Tuning a helical minibinder against a Longispora LysR family regulator

A protein surface made largely of alanine, glycine and other nonpolar residues poses a problem of shape. It offers few charges to pair with, so a binder must cover it with side chains that fit, while accommodating exposed backbone and the acidic residues at its rim. The site considered here was such a surface, on a DNA-binding transcriptional regulator of the LysR family from Longispora.

The target sequence, possibly a single domain of the protein, was: MNLEVGHLRLVVAVADAEDVRAAAHQLQLTQQSLLERLARIEAAFGGALFAHGGQYLEPTPAGRYVIGCARGILDALEDLGG

The starting minibinder, 75 residues long, was: MSKKKKSDKEKILKAIKRLFKIMKNFPKEFPKLILKLAKNDDDDDEEELEQYLRIYNWFKNFFDRLIKRLLKRLE

Co-folded model of the target and the binder:
């Protein structure tokens, strides 16, 4: 397992959560730690993947594309062990 | 070859096949995104294109490394 797969898992978890608080709880992170990790992932992708709307994160068009690819990749890797 | 080791190879091969399918469809989605940018505003076009190029390159490099790692596990 490498950091890149973990980045994809984080993006999908944020996409599936009701809000930032729920995503952080699911990932067993503080909200601050989640947002810091998300910001680093967004920097790697050259811009925002989620738009901030109050207490929850809305995917941007680029974000929806990344989320779709990430789901496919994670599904493909689901049965592999290490 | 044991049943467990053969099953592991089958899982790795299945994963590689699915990843190639994702890679094959990847270029189909990219033109849709470029068309959306061309339809939109002038000031943000360069930044949006840069973002999509970064996404493309990130996944391209990720697929390359992941496929190589999975192929090595088949040895």
């Amino acid at each position: 397992m490498n950091l890149e797969v973990g980045h994809l898992r984080l993006v999908v978890a944020v996409a599936d959560a009701e809000d930032v608080r729920a995503a952080a709880h699911q990932l067993q992170l503080t909200q601050q730690s989640l947002l810091e990790r998300l910001a680093r992932i967004e920097a790697a992708f050259g811009g925002a993947l989620f738009a901030h709307g109050g207490q929850y994160l809305e995917p941007t068009p680029a974000g929806r594309y990344v989320i779709g690819c990430a789901r496919g990749i994670l599904d493909a890797l689901e049965d592999l062990g290490g | 070859m044991s049943k467990k080791k053969k099953s592991d190879k089958e899982k790795i091969l299945k994963a590689i096949k699915r990843l190639f399918k994702i890679m094959k469809n990847f270029p189909k989605e990219f033109p849709k995104l470029i068309l959306k940018l061309a339809k939109n505003d002038d000031d943000d076009d360069e930044e949006e294109l840069e973002q999509y190029l970064r996404i493309y390159n990130w996944f391209k490099n990720f697929f390359d490394r992941l496929i190589k790692r999975l192929l090595k596990r088949l040895e």

All structures and changes in binding described here were computed, and none has been tested by experiment.

The binder's first helix laid Leu19, Ile22 and Phe26 along the target helix bearing Tyr65, Cys69, Ile73 and Ala76. Its second helix set Ile55, Trp58, Phe59 and Phe62 against a patch that included target Leu8, Phe45, Val66 and Ile73. Each round made one mutation in the parent sequence, meaning the best design up to that point.

Round 1 tried Phe62Asn in the second helix, where the phenylalanine lay against target Glu4, Val5, Leu8 and Ile73. Predicted affinity fell sharply. The asparagine touched only target Leu3, and a small polar amide was probably a poor replacement for a ring that had covered several nonpolar side chains.

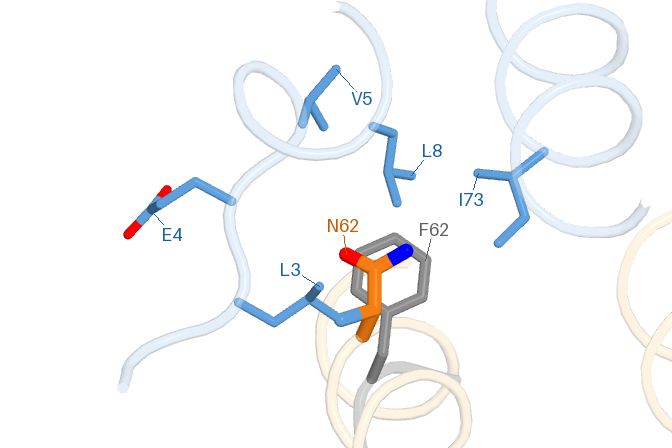
Phe62Asn is shown with the old side chain in gray, the new one in orange, and target Leu3, Glu4, Val5, Leu8 and Ile73 in blue. In every panel, a dashed line is a polar contact in that particular model; the text counts only contacts that most of the models share.

In round 2, Trp58Phe replaced an indole that contacted target Glu4, Leu8 and Phe45. The variant was comparable by the score and was not kept. The smaller ring sat on target Ala44 and Phe45, while binder Phe59, Phe62 and Arg65 picked up target Leu3, so gains and losses may have balanced.

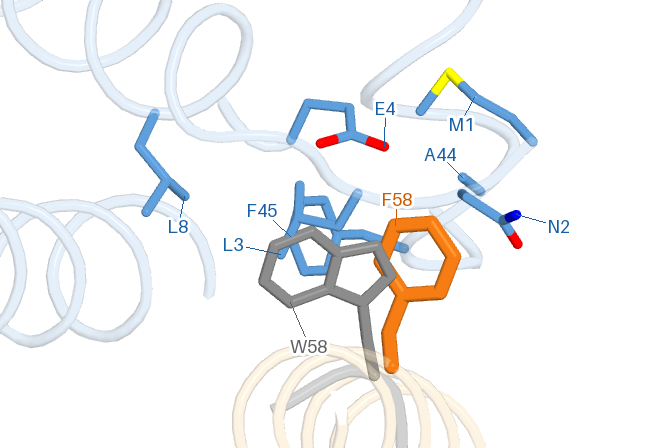
Trp58Phe is shown with target Leu3, Glu4, Leu8, Ala44 and Phe45.

Leu70Tyr, in round 3, enlarged a second-helix residue that only grazed target Leu80. The mutation was expected to reduce affinity. The tyrosine did reach target Leu77 and Leu80, but binder Trp58 left target Leu8 and met Asn2 and Ala44. That rearrangement may have cost more than the added packing returned.

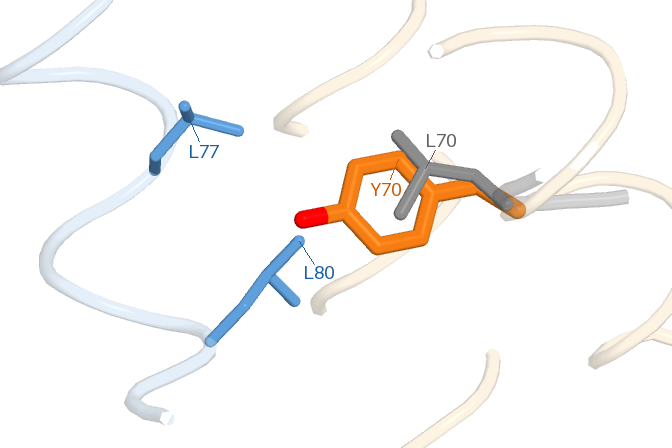
Leu70Tyr appears beside target Leu77 and Leu80.

Round 4 made Phe26Gln in the first helix, where the ring rested on target Tyr65 and Cys69 and the backbone hydrogen-bonded to that tyrosine. Predicted affinity hardly moved, and the parent sequence stayed. Glutamine kept the Tyr65 contacts and added a side-chain hydrogen bond there, perhaps offsetting the loss of Cys69.

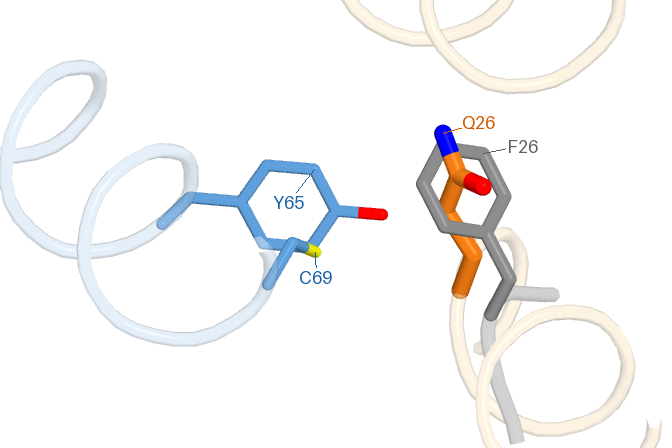
Phe26Gln is shown with target Tyr65 and Cys69.

The mutation in round 5 was Ile55Phe, at a residue seated on target Phe45, Tyr65 and Val66. It proved inferior by the score. The ring touched the same residues, but binder Gln51 lost its contacts with target Gly46 and Gly47, suggesting that the extra bulk displaced the helix from this loop.

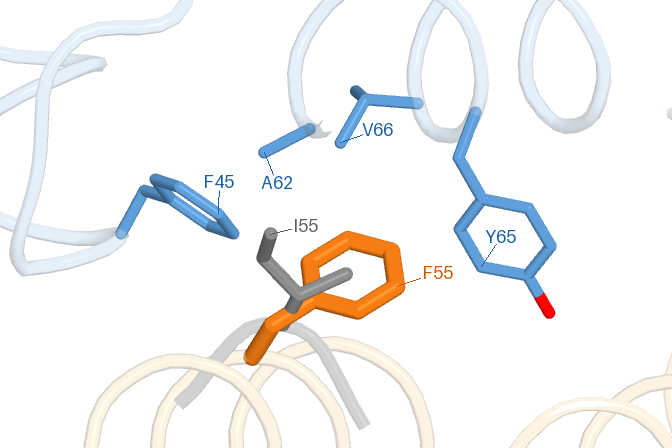
Ile55Phe appears among target Phe45, Ala62, Tyr65 and Val66.

Round 6 introduced Ala15Val where the first helix met target Leu80. Predicted affinity was essentially unchanged, so alanine remained. Valine touched target Ala76 as well as Leu80, but binder Leu19 gave up Ala76, so the packing may simply have been redistributed.

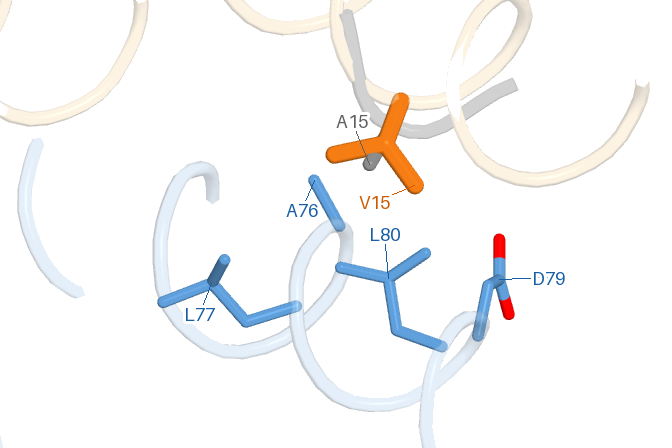
Ala15Val is shown with target Ala76, Leu77, Asp79 and Leu80.

Ala15Tyr, in round 7, put a much larger group at the same contact with target Leu80. Predicted affinity fell. Tyrosine lay on target Ala76, Asp79 and Leu80 and hydrogen-bonded to the backbone of the latter two. However, binder Ile12 lost Leu80 and binder Leu19 lost Ala76, so the ring probably crowded out its neighbors.

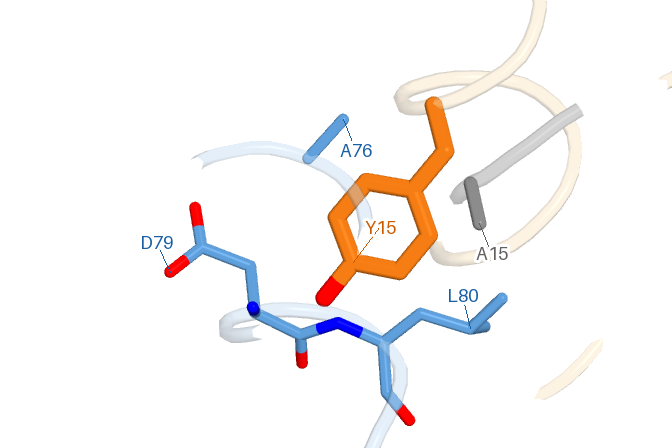
Ala15Tyr appears beside target Ala76, Asp79 and Leu80.

In round 8, Lys14Gln removed a first-helix charge that only brushed target Asp79. The result was level with the parent sequence by the score and was set aside. Glutamine made no lasting target contact, consistent with a position that contributed little to the interface.

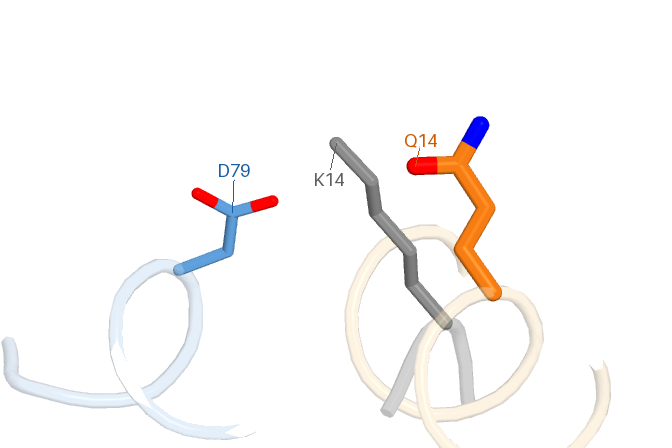
Lys14Gln is shown with target Asp79.

Round 9 tested Phe26Leu, again replacing the ring on target Tyr65 and Cys69. Predicted affinity rose, and this variant became the parent sequence. The backbone hydrogen bond to Tyr65 persisted, and binder Tyr52 gained one to the backbone of target Pro61. Leucine itself showed little packing in this model, so a smaller nonpolar residue may have helped by letting its surroundings settle.

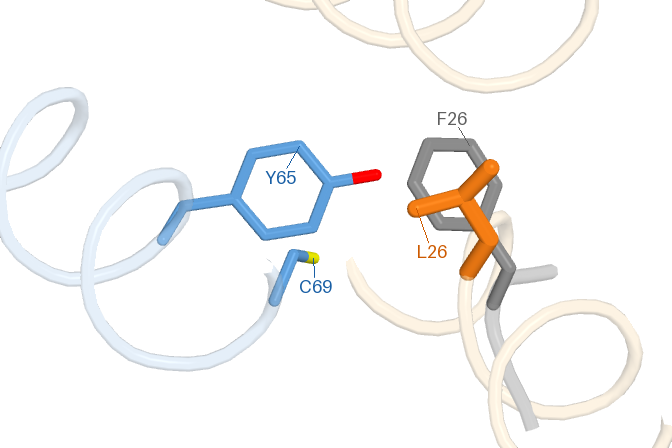
Phe26Leu appears with target Tyr65 and Cys69.

Gln51Leu followed in round 10. This second-helix glutamine touched target Gly46, Gly47 and Ala62 and hydrogen-bonded to the backbone of Gly47 and Ala48. No appreciable change in affinity was predicted, and glutamine stayed. Leucine lost the hydrogen bonds but kept the packing and added target Phe45, which plausibly compensated.

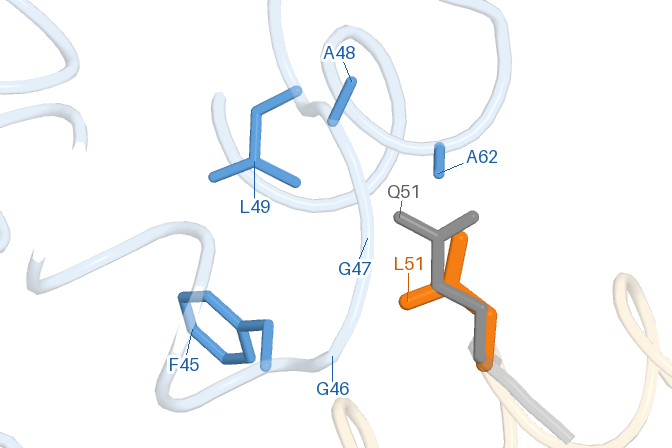
Gln51Leu is shown with target Phe45, Gly46, Gly47, Ala48 and Ala62.

Round 11 made Ile12Gln, at a first-helix residue in only glancing contact with target Leu80. By the score, the variant was inferior. Glutamine lay against Leu80, while binder Arg18 exchanged its hydrogen bond to the backbone of target Asp75 for a salt bridge with Asp79. An amide beside leucine may have shed water without finding a polar partner.

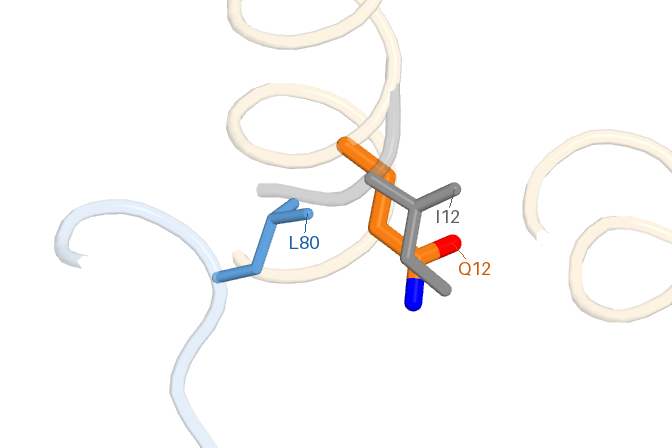
Ile12Gln appears beside target Leu80.

In round 12, Tyr52Phe removed the hydroxyl from a second-helix residue that hydrogen-bonded to the backbone of target Pro61 and Ala62 and leaned on Ala62 and Tyr65. Predicted affinity held steady, and the mutation was not adopted. Phenylalanine preserved the packing, and binder Ile55 also reached Ala62, suggesting that the hydroxyl offered little net benefit.

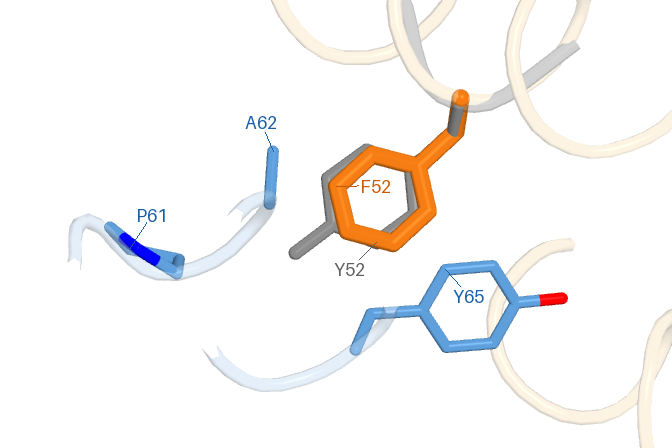
Tyr52Phe is shown with target Pro61, Ala62 and Tyr65.

Round 13 tried Gln51Lys, at the glutamine bonded to the backbone of target Gly47 and Ala48. This change was expected to reduce affinity. Lysine merely skimmed target Phe45, Gly46 and Ala62, and binder Tyr52 lost its bond to target Pro61. Unlike leucine, the charged side chain apparently supplied no packing to replace the lost hydrogen bonds.

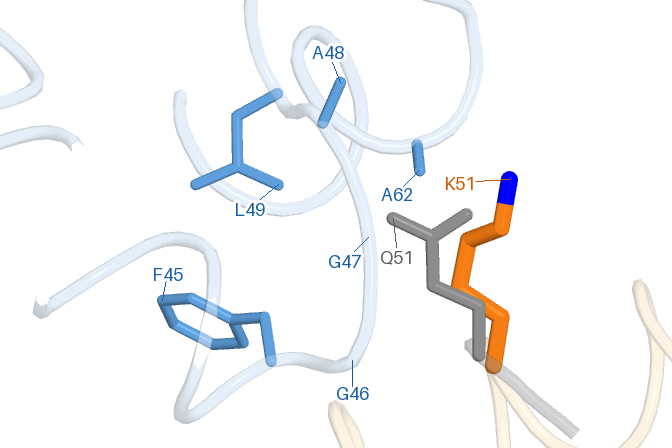
Gln51Lys appears with target Phe45, Gly46, Gly47, Ala48 and Ala62.

Ile55Thr, in round 14, put a smaller, more polar residue where isoleucine met target Phe45, Tyr65 and Val66. Predicted affinity dropped. Threonine retained the first two but no longer reached Val66. Together with the phenylalanine result, this suggested a nonpolar space suited to a side chain of about isoleucine's size.

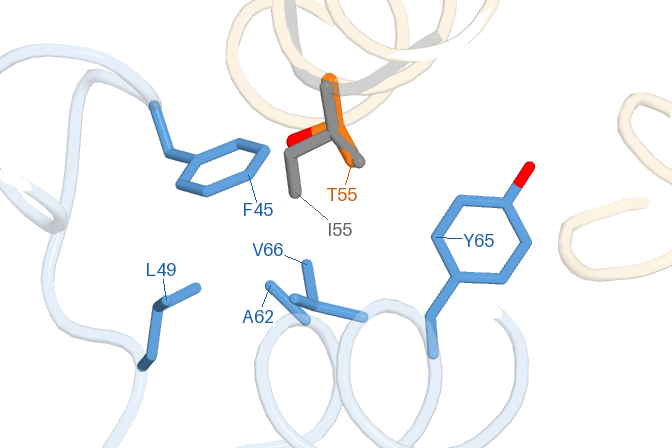
Ile55Thr is shown among target Phe45, Tyr65 and Val66.

Round 15 introduced Trp58Met. In the current parent sequence, the tryptophan touched target Met1, Asn2, Ala44 and Phe45 and hydrogen-bonded to the Ala44 backbone. The variant was superior by the score and became the parent sequence. Methionine kept Ala44 and Phe45, and binder Arg54 took over the backbone bond. Since phenylalanine had brought no gain in the earlier background, flexibility may have mattered more than simply shrinking the side chain.

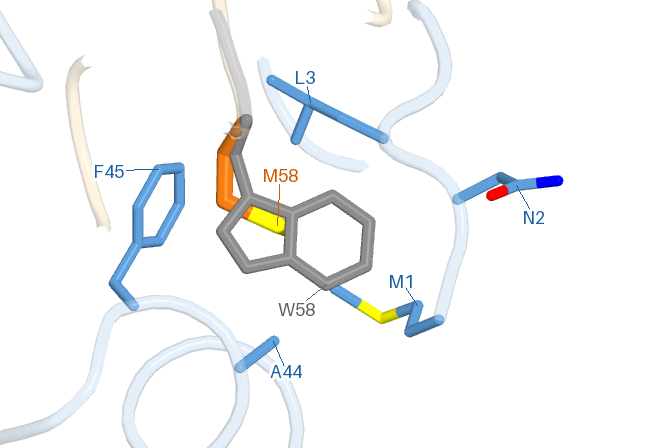
Trp58Met appears with target Met1, Asn2, Leu3, Ala44 and Phe45.

In round 16, Leu26Phe restored the original ring. The leucine now lay on target Tyr65 and Cys69, with its backbone still bonded to Tyr65. The reversal lowered predicted affinity, so leucine remained. Phenylalanine made the same contacts, which left the difference unexplained, but the preference agreed with round 9.

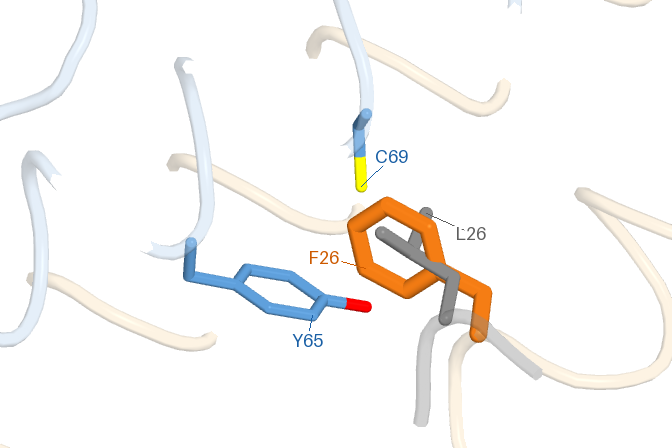
Leu26Phe is shown with target Tyr65 and Cys69.

Round 17 tested Arg18Leu in the first helix. The arginine rested on target Asp75 and Ala76, forming a salt bridge with Asp75 and a hydrogen bond to its backbone. The two designs were about equal by the score, and arginine stayed. Leucine touched only Ala76, so the polar contacts were probably worth little, as is common where water competes for them.

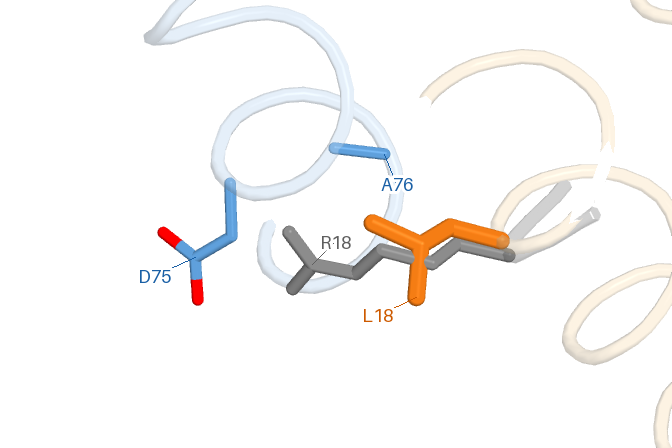
Arg18Leu appears beside target Asp75 and Ala76.

Arg54Met, in round 18, replaced a second-helix arginine that contacted target Ala44 and Phe45 and hydrogen-bonded to the Ala44 backbone. Predicted affinity was much the same, leaving the parent sequence in place. Methionine lay on target Phe45 and Gly46, where nonpolar contact may have made up for the missing bond.

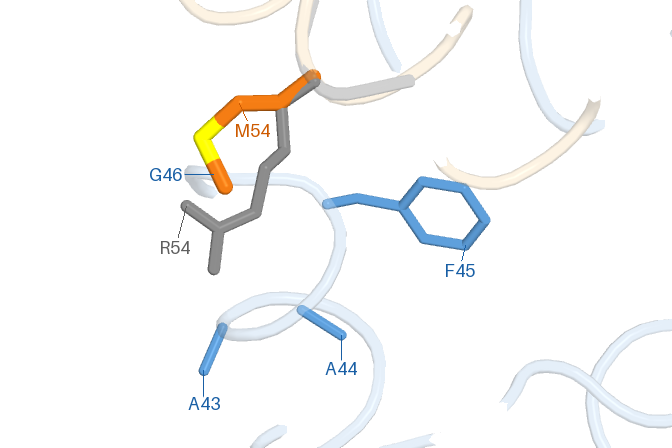
Arg54Met is shown with target Ala43, Ala44, Phe45 and Gly46.

The best design overall was the Phe26Leu/Trp58Met variant. It was far superior to the starting design by the score, and its interface was modeled with confidence. Its sequence was: MSKKKKSDKEKILKAIKRLFKIMKNLPKEFPKLILKLAKNDDDDDEEELEQYLRIYNMFKNFFDRLIKRLLKRLE

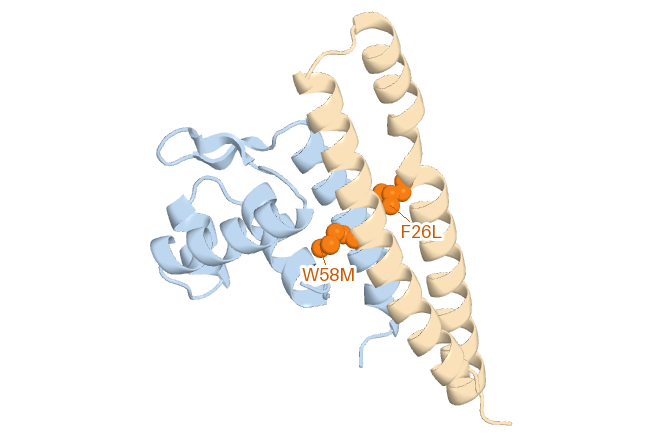
The whole complex is shown with the target in pale blue, the binder in pale orange, and the side chains introduced by Phe26Leu/Trp58Met as orange spheres.

For this target, the predictions favored a closely fitted nonpolar core. Binder Phe59 and Phe62 covered the patch around target Leu8 and Ile73, and a small polar residue at position 62 brought the largest predicted loss. Binder Leu19, Ile22 and Leu66 extended the packing, although they, like Phe59, were never varied. Binder position 55 preferred isoleucine to a larger ring or a smaller polar residue. Beside the core, nonaromatic hydrophobic side chains did best: leucine at 26 against target Tyr65 and Cys69, and methionine at 58 against target Ala44 and Phe45.

Polar contacts appeared more negotiable, since binder positions 18, 51, 52 and 54 each accepted a nonpolar replacement with little predicted change. The predictions disfavored lysine at binder position 51, glutamine at 12, and bulky tyrosines at 15 or 70, even though those tyrosines made new contacts. They favored side chains that covered the target's nonpolar surface while leaving room for their neighbors to do the same.